The starting design was an 85-residue helical minibinder set against the regulator of nucleoside diphosphate kinase from Gimesia. All structures and outcomes described here were computed, and none was measured.

Target sequence: MNFKQKQIVITRNDYYKLSRLLNSEYTQAIGNKPYLTGLRSELEAAVIVDPEEISPDVVTMNSKVTLVDLDINEDETYVLVYPDQANIASGRLSILTPIGTAILGCKTGDVVSGNASRMQIKEIVFQPERARVPS

Starting design: SVFSRLPLERLAKALENLEKAHERFKGKKRFPQFPEEVAISVALEGNLSPEDTRELERLVDESREGLLRAIEEAREELRRKRAAQ

Folding the sequences together gives this model.
């Protein structure tokens, strides 16, 4: 039994959108993927907050994140998106993927495990909740 | 094939995205890094059903050959649709 589920902090709007997505006929027809089961469990235990309350070092929906594969020392930068915005060639990574579910709610420096590699969140390049242009 | 269900414009876009995904990852030591992510991204842009998405996932497995095979199938289907115009 694996208890490495994390407690995530999530905005009300993203909690609602993710809950609708996970209950959709599309997601139900995908089936019993372990990463989707994990995301469902994380949402059930999530701390729901206003956007102002999320720490700037936490991966949120629509955050731009640099991941590094620690085994081969290669990195990639992605924006974590809802499925309708997904385009891996442009670096838009769907939440309904093994890596997408693993990084949501993680902090800079956290290591997440893939089947073949250890991935580290090297940098949150952009977080929508804190992305303000100072005047 | 899964591509035969796509209108010509969406098939052309799906092929472009498969080719761009191949280019993004072809030089990586671990290729593909995210095979499900590639399949899901292409399926969403083509408005594939969940059943067709699972078929595309099997086609684009954890190998370069799987992604290249998907590209070849999409190219062949695009040629057929254009010739039928």
């Amino acid at each position: 039994m694996n208890f490495k589920q994390k407690q995530i902090v999530i905005t009300r709007n993203d909690y609602y959108k993710l809950s609708r997505l996970l209950n959709s006929e599309y997601t139900q027809a995908i089936g019993n993927k372990p990463y989707l089961t994990g995301l469902r469990s994380e949402l059930e235990a999530a701390v729901i907050v206003d956007p102002e309350e999320i720490s700037p070092d936490v991966v949120t929906m629509n955050s731009k994140v640099t991941l590094v594969d620690l085994d081969i020392n290669e990195d990639e930068t992605y924006v974590l998106v809802y499925p309708d915005q997904a385009n891996i060639a442009s670096g838009r990574l769907s939440i309904l993927t093994p890596i997408g579910t693993a990084i949501l709610g993680c902090k800079t420096g956290d290591v997440v495990s893939g089947n073949a590699s250890r991935m580290q969140i090297k940098e949150i390049v952009f977080q929508p909740e804190r992305a303000r242009v100072p005047s | 094939s899964v591509f035969s269900r796509l209108p010509l414009e969406r098939l052309a876009k799906a092929l472009e995205n498969l080719e761009k995904a191949h280019e993004r990852f072809k030089g990586k030591k671990r290729f593909p890094q995210f095979p499900e992510e590639v399949a899901i991204s292409v399926a969403l842009e083509g408005n594939l059903s969940p059943e067709d998405t699972r078929e595309l996932e099997r086609l684009v497995d954890e190998s370069r050959e799987g992604l290249l095979r998907a590209i070849e199938e999409a190219r062949e289907e695009l040629r057929r649709k254009r010739a039928a115009q």

The binder's second helix lay across target N87, I88, L93 and T97 to I99. Its first helix and the following loop reached an acidic stretch containing target D69, E74 and E76, while its third helix rested against target Y26, A29 and K33. Each variant was made from the working design, the best so far, and compared with it.

Following K29N, the binder was predicted to bind more weakly. This loop lysine had lain against target I72 and E74, with a backbone hydrogen bond to E74. Asparagine may be too short for that packing, but the variant could not be placed reliably, so its contacts were unknown. K29 stayed.

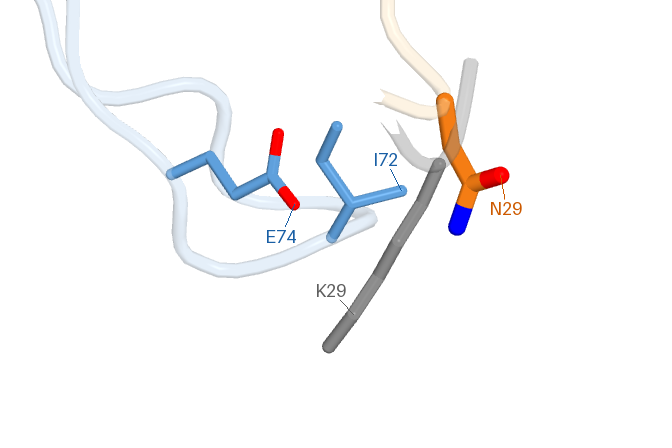
K29N beside target I72 and E74, with the old side chain gray, the new one orange and target residues blue. Throughout, dashed lines are the polar contacts of just the one model drawn; a bond that most other predictions lack is treated as absent in the text.

With R24T in place, the binder was expected to hold the target more loosely. From the first helix, arginine had formed a salt bridge with target E76, hydrogen-bonded to the T77 backbone and touched A89. Threonine lacks both the charge and the reach, a likely explanation, though no dependable pose emerged.

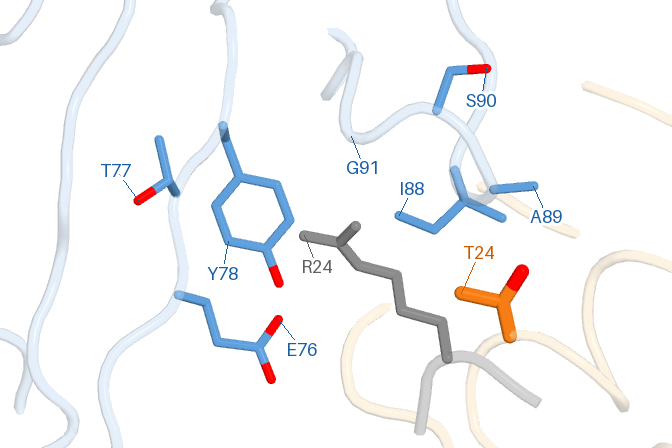
R24T near target E76, T77 and A89.

S41A and P50G were evaluated together, and the predicted effect was neutral. Alanine in the second helix gave up serine's hydrogen bonds to the target N87 and I88 backbone. Glycine in the third only grazed target A29, where proline had covered Y26 and A29. The lost contacts did not explain the tie, and neither change was kept.

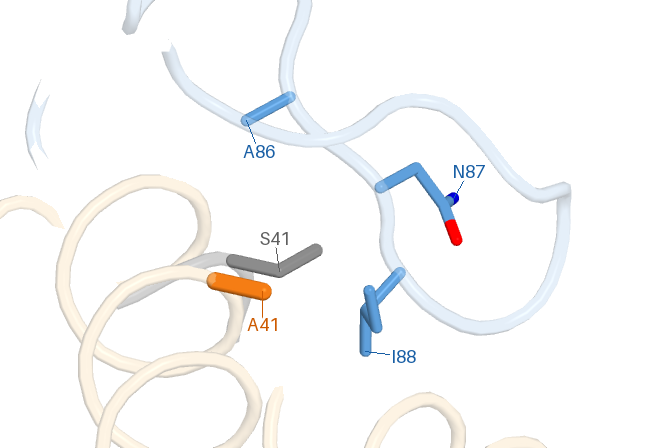
S41A beside target A86, N87 and I88.

The model suggested that K20G with I40Q left affinity higher than before. Position 20 only brushed target A89 either way. In the second helix, glutamine replaced isoleucine's marginal contacts with hydrogen bonds to target S94 and the L96 backbone. An amide plausibly suited those polar groups, although neither change was tested alone. Both entered the working design.

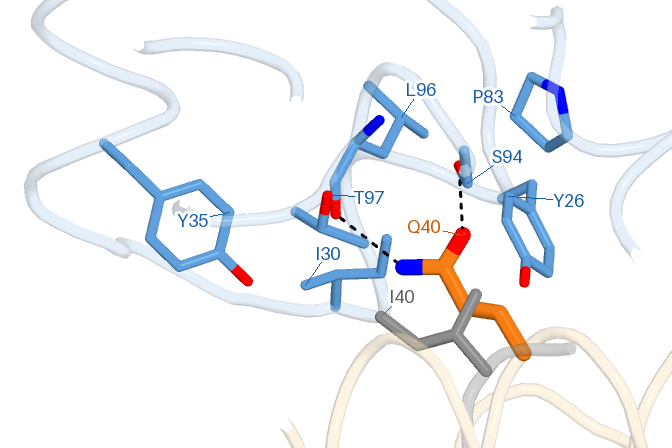
I40Q among target Y35, S94, L96 and T97.

Following N17E and P50W, predicted binding was stronger. Asparagine in the first helix had scarcely reached target N87, whereas the longer glutamate hydrogen-bonded to it and to the I88 and A89 backbone. Tryptophan spread over target Y26, A29 and I30, where proline had by then rested only on A29. Both were carried forward.

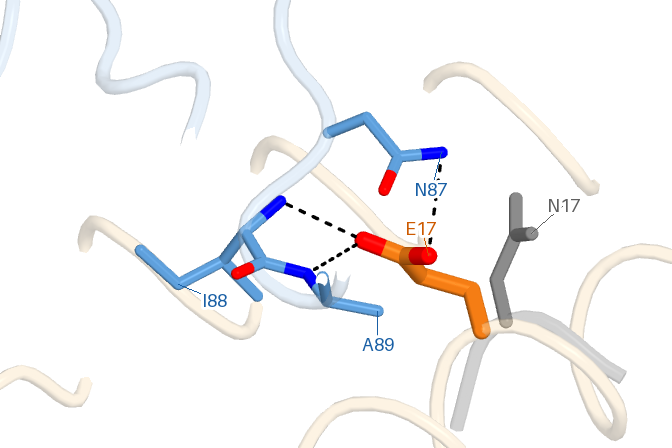
N17E beside target N87, I88 and A89.

Once Q33Y and W50T were introduced, the binder was expected to bind about as before. The loop tyrosine retained the backbone hydrogen bond to target N115 and added packing against Y78 and I88, while threonine lost target Y26 and I30. A gain may have offset a loss. The working design was unchanged.

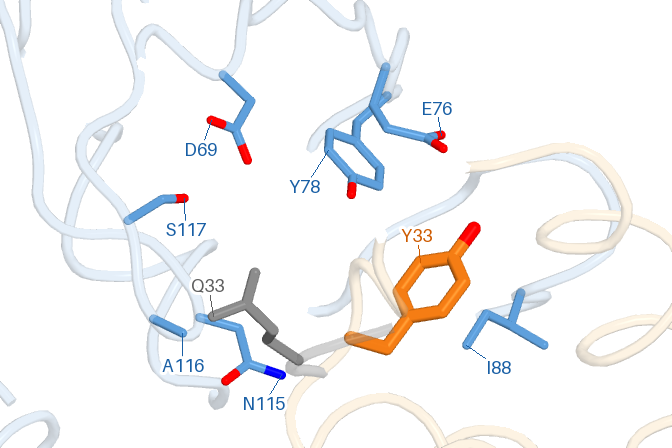
Q33Y near target Y78, I88 and N115.

For S41A with W50E, the computed call was strongly unfavorable. Alanine still touched target I88 but lost the hydrogen bond to its backbone, and glutamate only skimmed the nonpolar patch that tryptophan had covered. Binder E17 also lost its bonds to the target backbone. Since S41A had been tolerated in an earlier pair, the charge at position 50 was a plausible but unproven cause.

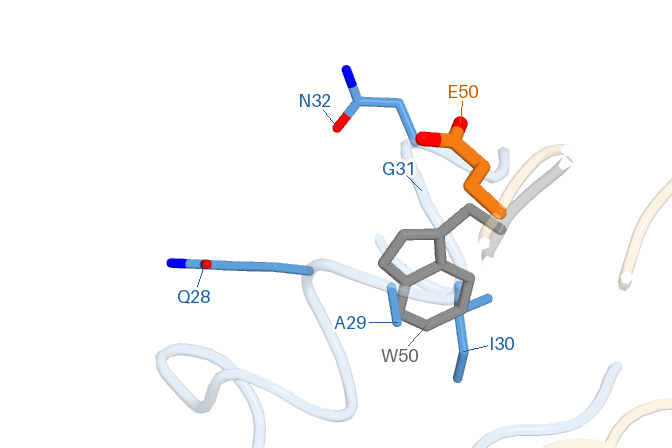
W50E near target A29, I30, G31 and N32, with the old binder laid onto the new pose.

The model put affinity lower after the reversion E17N. Asparagine fell short of the hydrogen bonds that glutamate had made with target N87 and the I88 and A89 backbone. This single change showed that E17 contributed in its own right, probably by carrying an acceptor far enough to meet those groups.

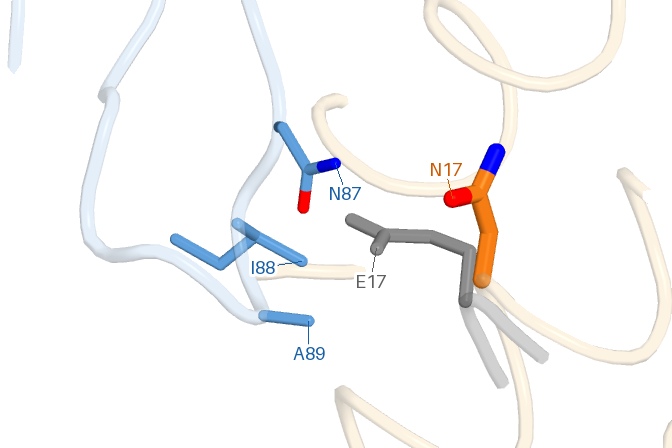
E17N beside target N87, I88 and A89.

Following S41L and W50E, modelled binding was weaker. Leucine traded serine's hydrogen bond for packing against target A86 and I88, and glutamate again made only glancing contact around target I30. Binder E17 lost its bonds to target N87 and A89. The added packing apparently did not cover these losses.

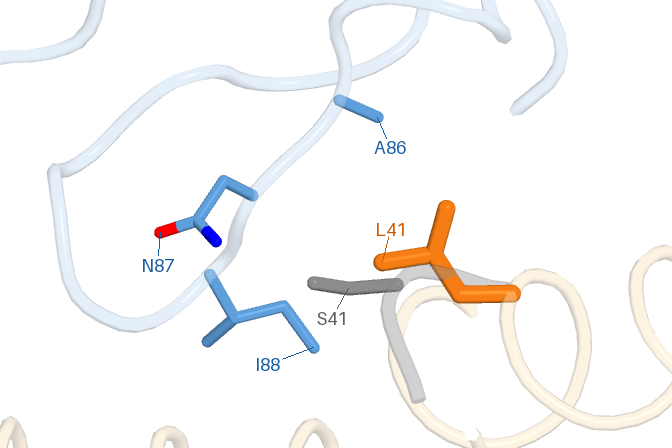
S41L beside target A86, N87 and I88.

With E37M and W50Y, the binder was predicted to bind more loosely. In the second helix, glutamate had hydrogen-bonded to target T97 and the I99 backbone, whereas methionine lay against Y78, I88 and L93 without those bonds. Tyrosine kept only target A29 of tryptophan's partners. Either loss could have mattered.

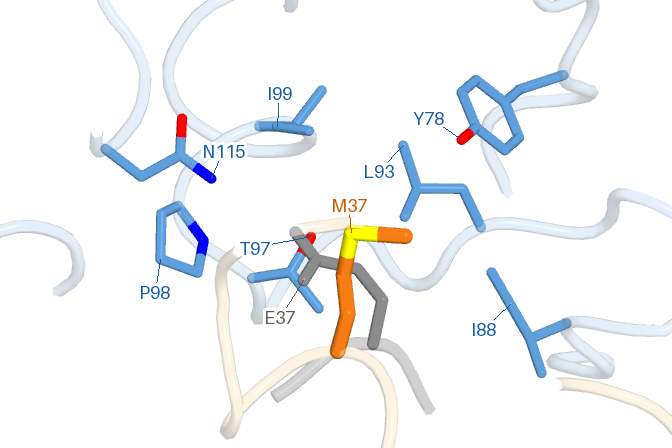
E37M among target Y78, I88, L93, T97 and I99.

E36P was evaluated alone, and the prediction was unfavorable. Both residues leaned on target P98, so the local contact did not explain it. Proline may have distorted the second helix and shifted the binder, since E17 lost its bonds to the target backbone and W50 lost target Y26.

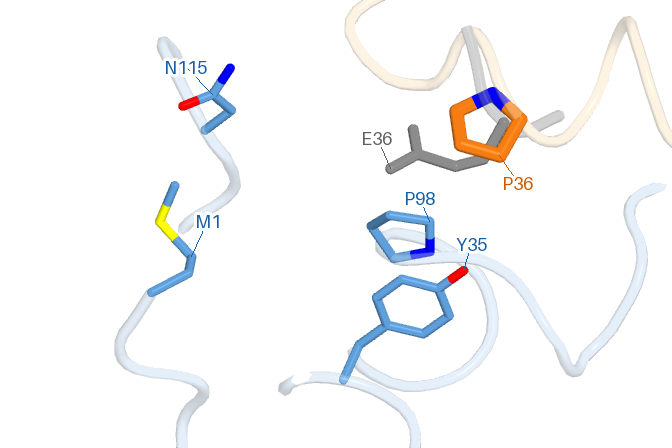
E36P near target Y35 and P98.

The model suggested that F25K left affinity far lower. This first-helix phenylalanine had rested against target E76 and I88. Lysine might seem a match for the acid, but it removed a broad ring and presumably brought charge near the nonpolar I88. The variant's pose was too uncertain to confirm this.

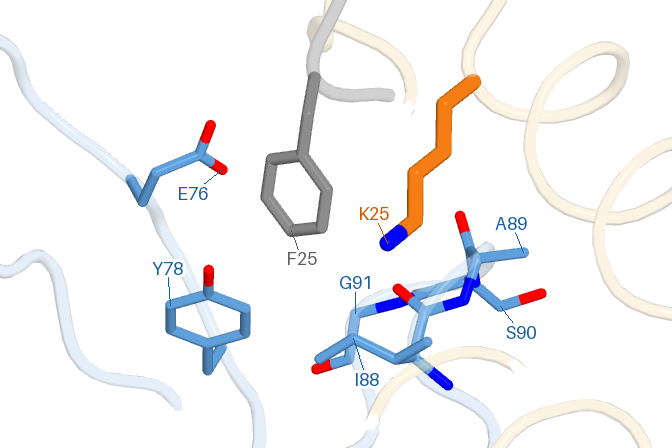
F25K near target E76, Y78 and I88, with the variant laid onto the earlier design's pose.

Following W50G, the binder was expected to bind more weakly. Tryptophan's coverage of target Y26, A29 and I30 shrank to a faint touch on A29. Lost packing or a more flexible third helix could account for the drop, although glycine had been tolerated in place of proline alongside S41A.

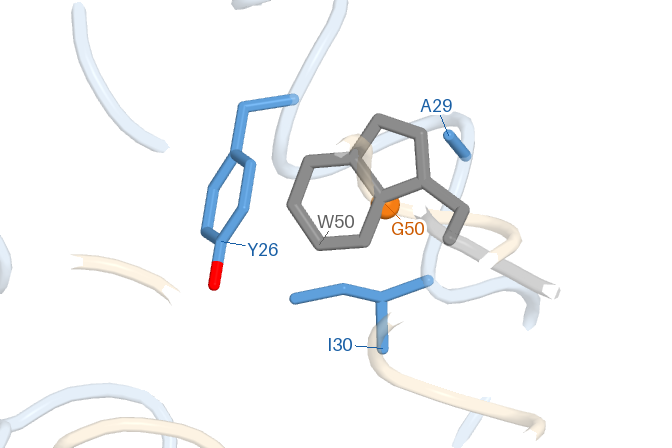
W50G beside target Y26, A29 and I30.

Once Q33L was made, the binder was predicted to bind far more tightly. Leucine preserved the loop's backbone hydrogen bond to target N115 and settled against Y78, I88 and L93. That hydrophobic cluster probably suited it better than a polar amide, consistent with the packing tyrosine had found there. This became the working design.

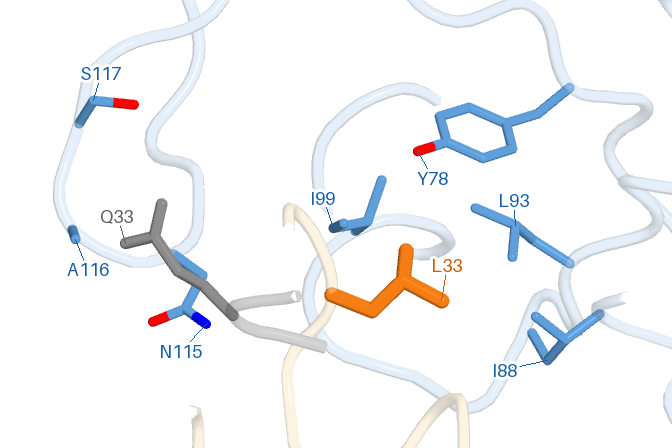
Q33L among target Y78, I88, L93 and N115.

R30Y and Q40I were assessed together, and the computed call was strongly unfavorable. The loop tyrosine still touched target I72 and A116 but lost arginine's salt bridges to D69 and D71 and its hydrogen bond to S117. Isoleucine gave up the bond to the target L96 backbone. Both removed polar contacts, and their costs could not be separated.

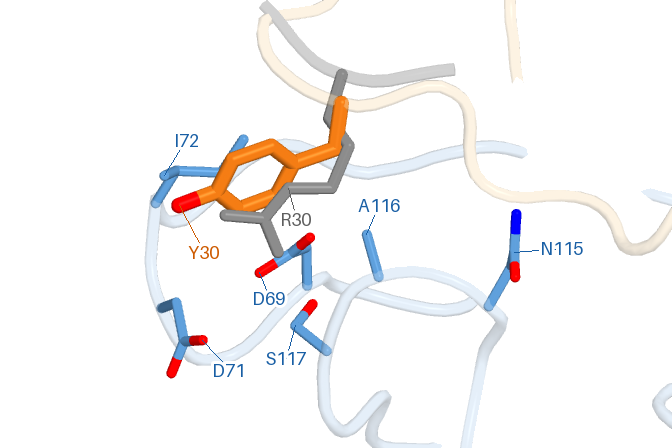
R30Y near target D69, D71, I72 and S117.

Modelled affinity fell sharply with E37D and E62S. The shorter aspartate kept the hydrogen bond to target T97 but missed the I99 backbone, and binder L33 lost contact with target L93. At loop position 62, packing against target N115 gave way to a backbone hydrogen bond. Reach at position 37 may have mattered, though it was not isolated.

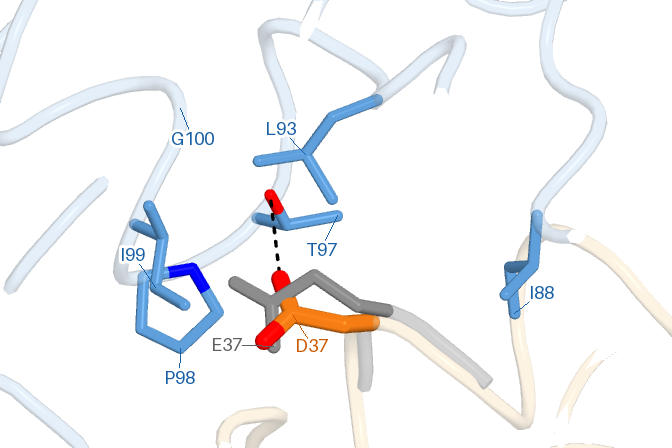
E37D among target L93, T97 and I99.

Following W50P, the binder was predicted to bind about as strongly as before. Proline kept target A29 but gave up Y26 and I30. Tryptophan's wider coverage thus seemed dispensable here, perhaps because proline, unlike glycine, still offered a rigid nonpolar contact. W50 remained in the working design.

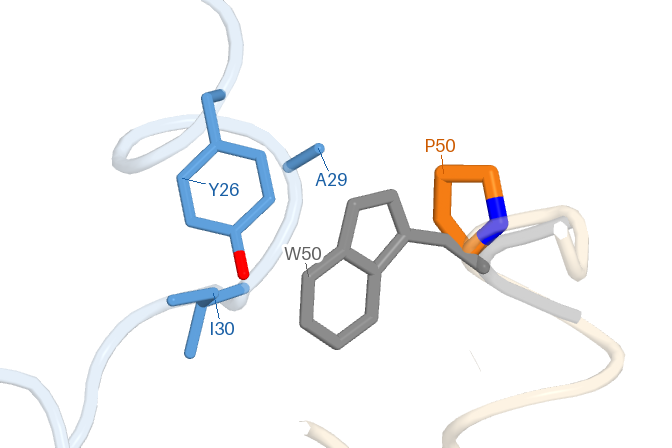
W50P beside target Y26, A29 and I30.

With A21I and E62G, the binder was expected to bind more tightly. In the first helix, isoleucine extended alanine's contact with target I88 to A89. Glycine replaced glutamate's packing on target N115 with a backbone hydrogen bond, as serine had. Fuller nonpolar packing may have helped, but the gain belonged to the pair, and both were kept.

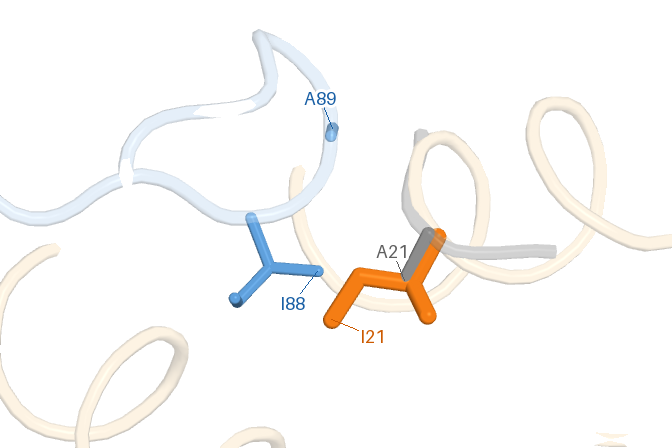
A21I beside target I88 and A89.

That variant was the best overall, with predicted binding far stronger than the start and a confidently modelled interface. It carried N17E, K20G, A21I, Q33L, I40Q, P50W and E62G.

Final design: SVFSRLPLERLAKALEELEGIHERFKGKKRFPLFPEEVAQSVALEGNLSWEDTRELERLVDGSREGLLRAIEEAREELRRKRAAQ

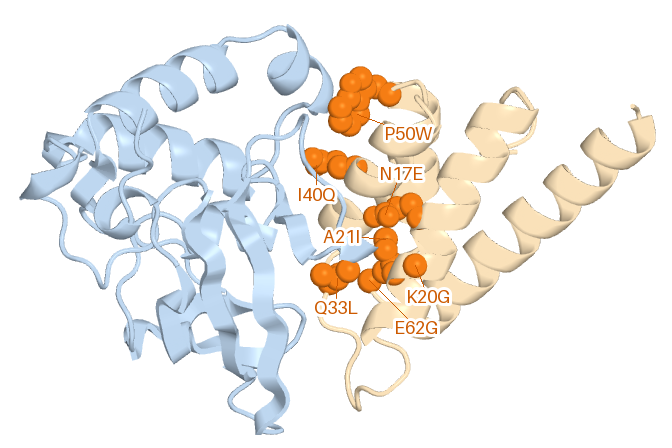
The final complex, with the target pale blue, the binder pale orange and side chains that differ from the start as orange spheres.

The predictions favored a binder with nonpolar side chains around target Y78, I88 and L93. Leucine at binder position 33 gave the clearest gain, although its packing was not seen in the final model. Phenylalanine at 25 was also supported by a single change, and isoleucine at 21 only as part of a pair. At 50, tryptophan or proline served comparably against target A29.

Around that center, the predictions favored long basic residues at binder positions 24 and 29, and probably 30, facing the target's acidic stretch. They also favored side chains able to hydrogen-bond to the target backbone: glutamate at 17 and, on evidence from paired changes, glutamate at 37 and glutamine at 40. They argued against shortening these polar side chains, and against lysine at 25, proline at 36, and replacing tryptophan at 50 with glycine or, less certainly, glutamate.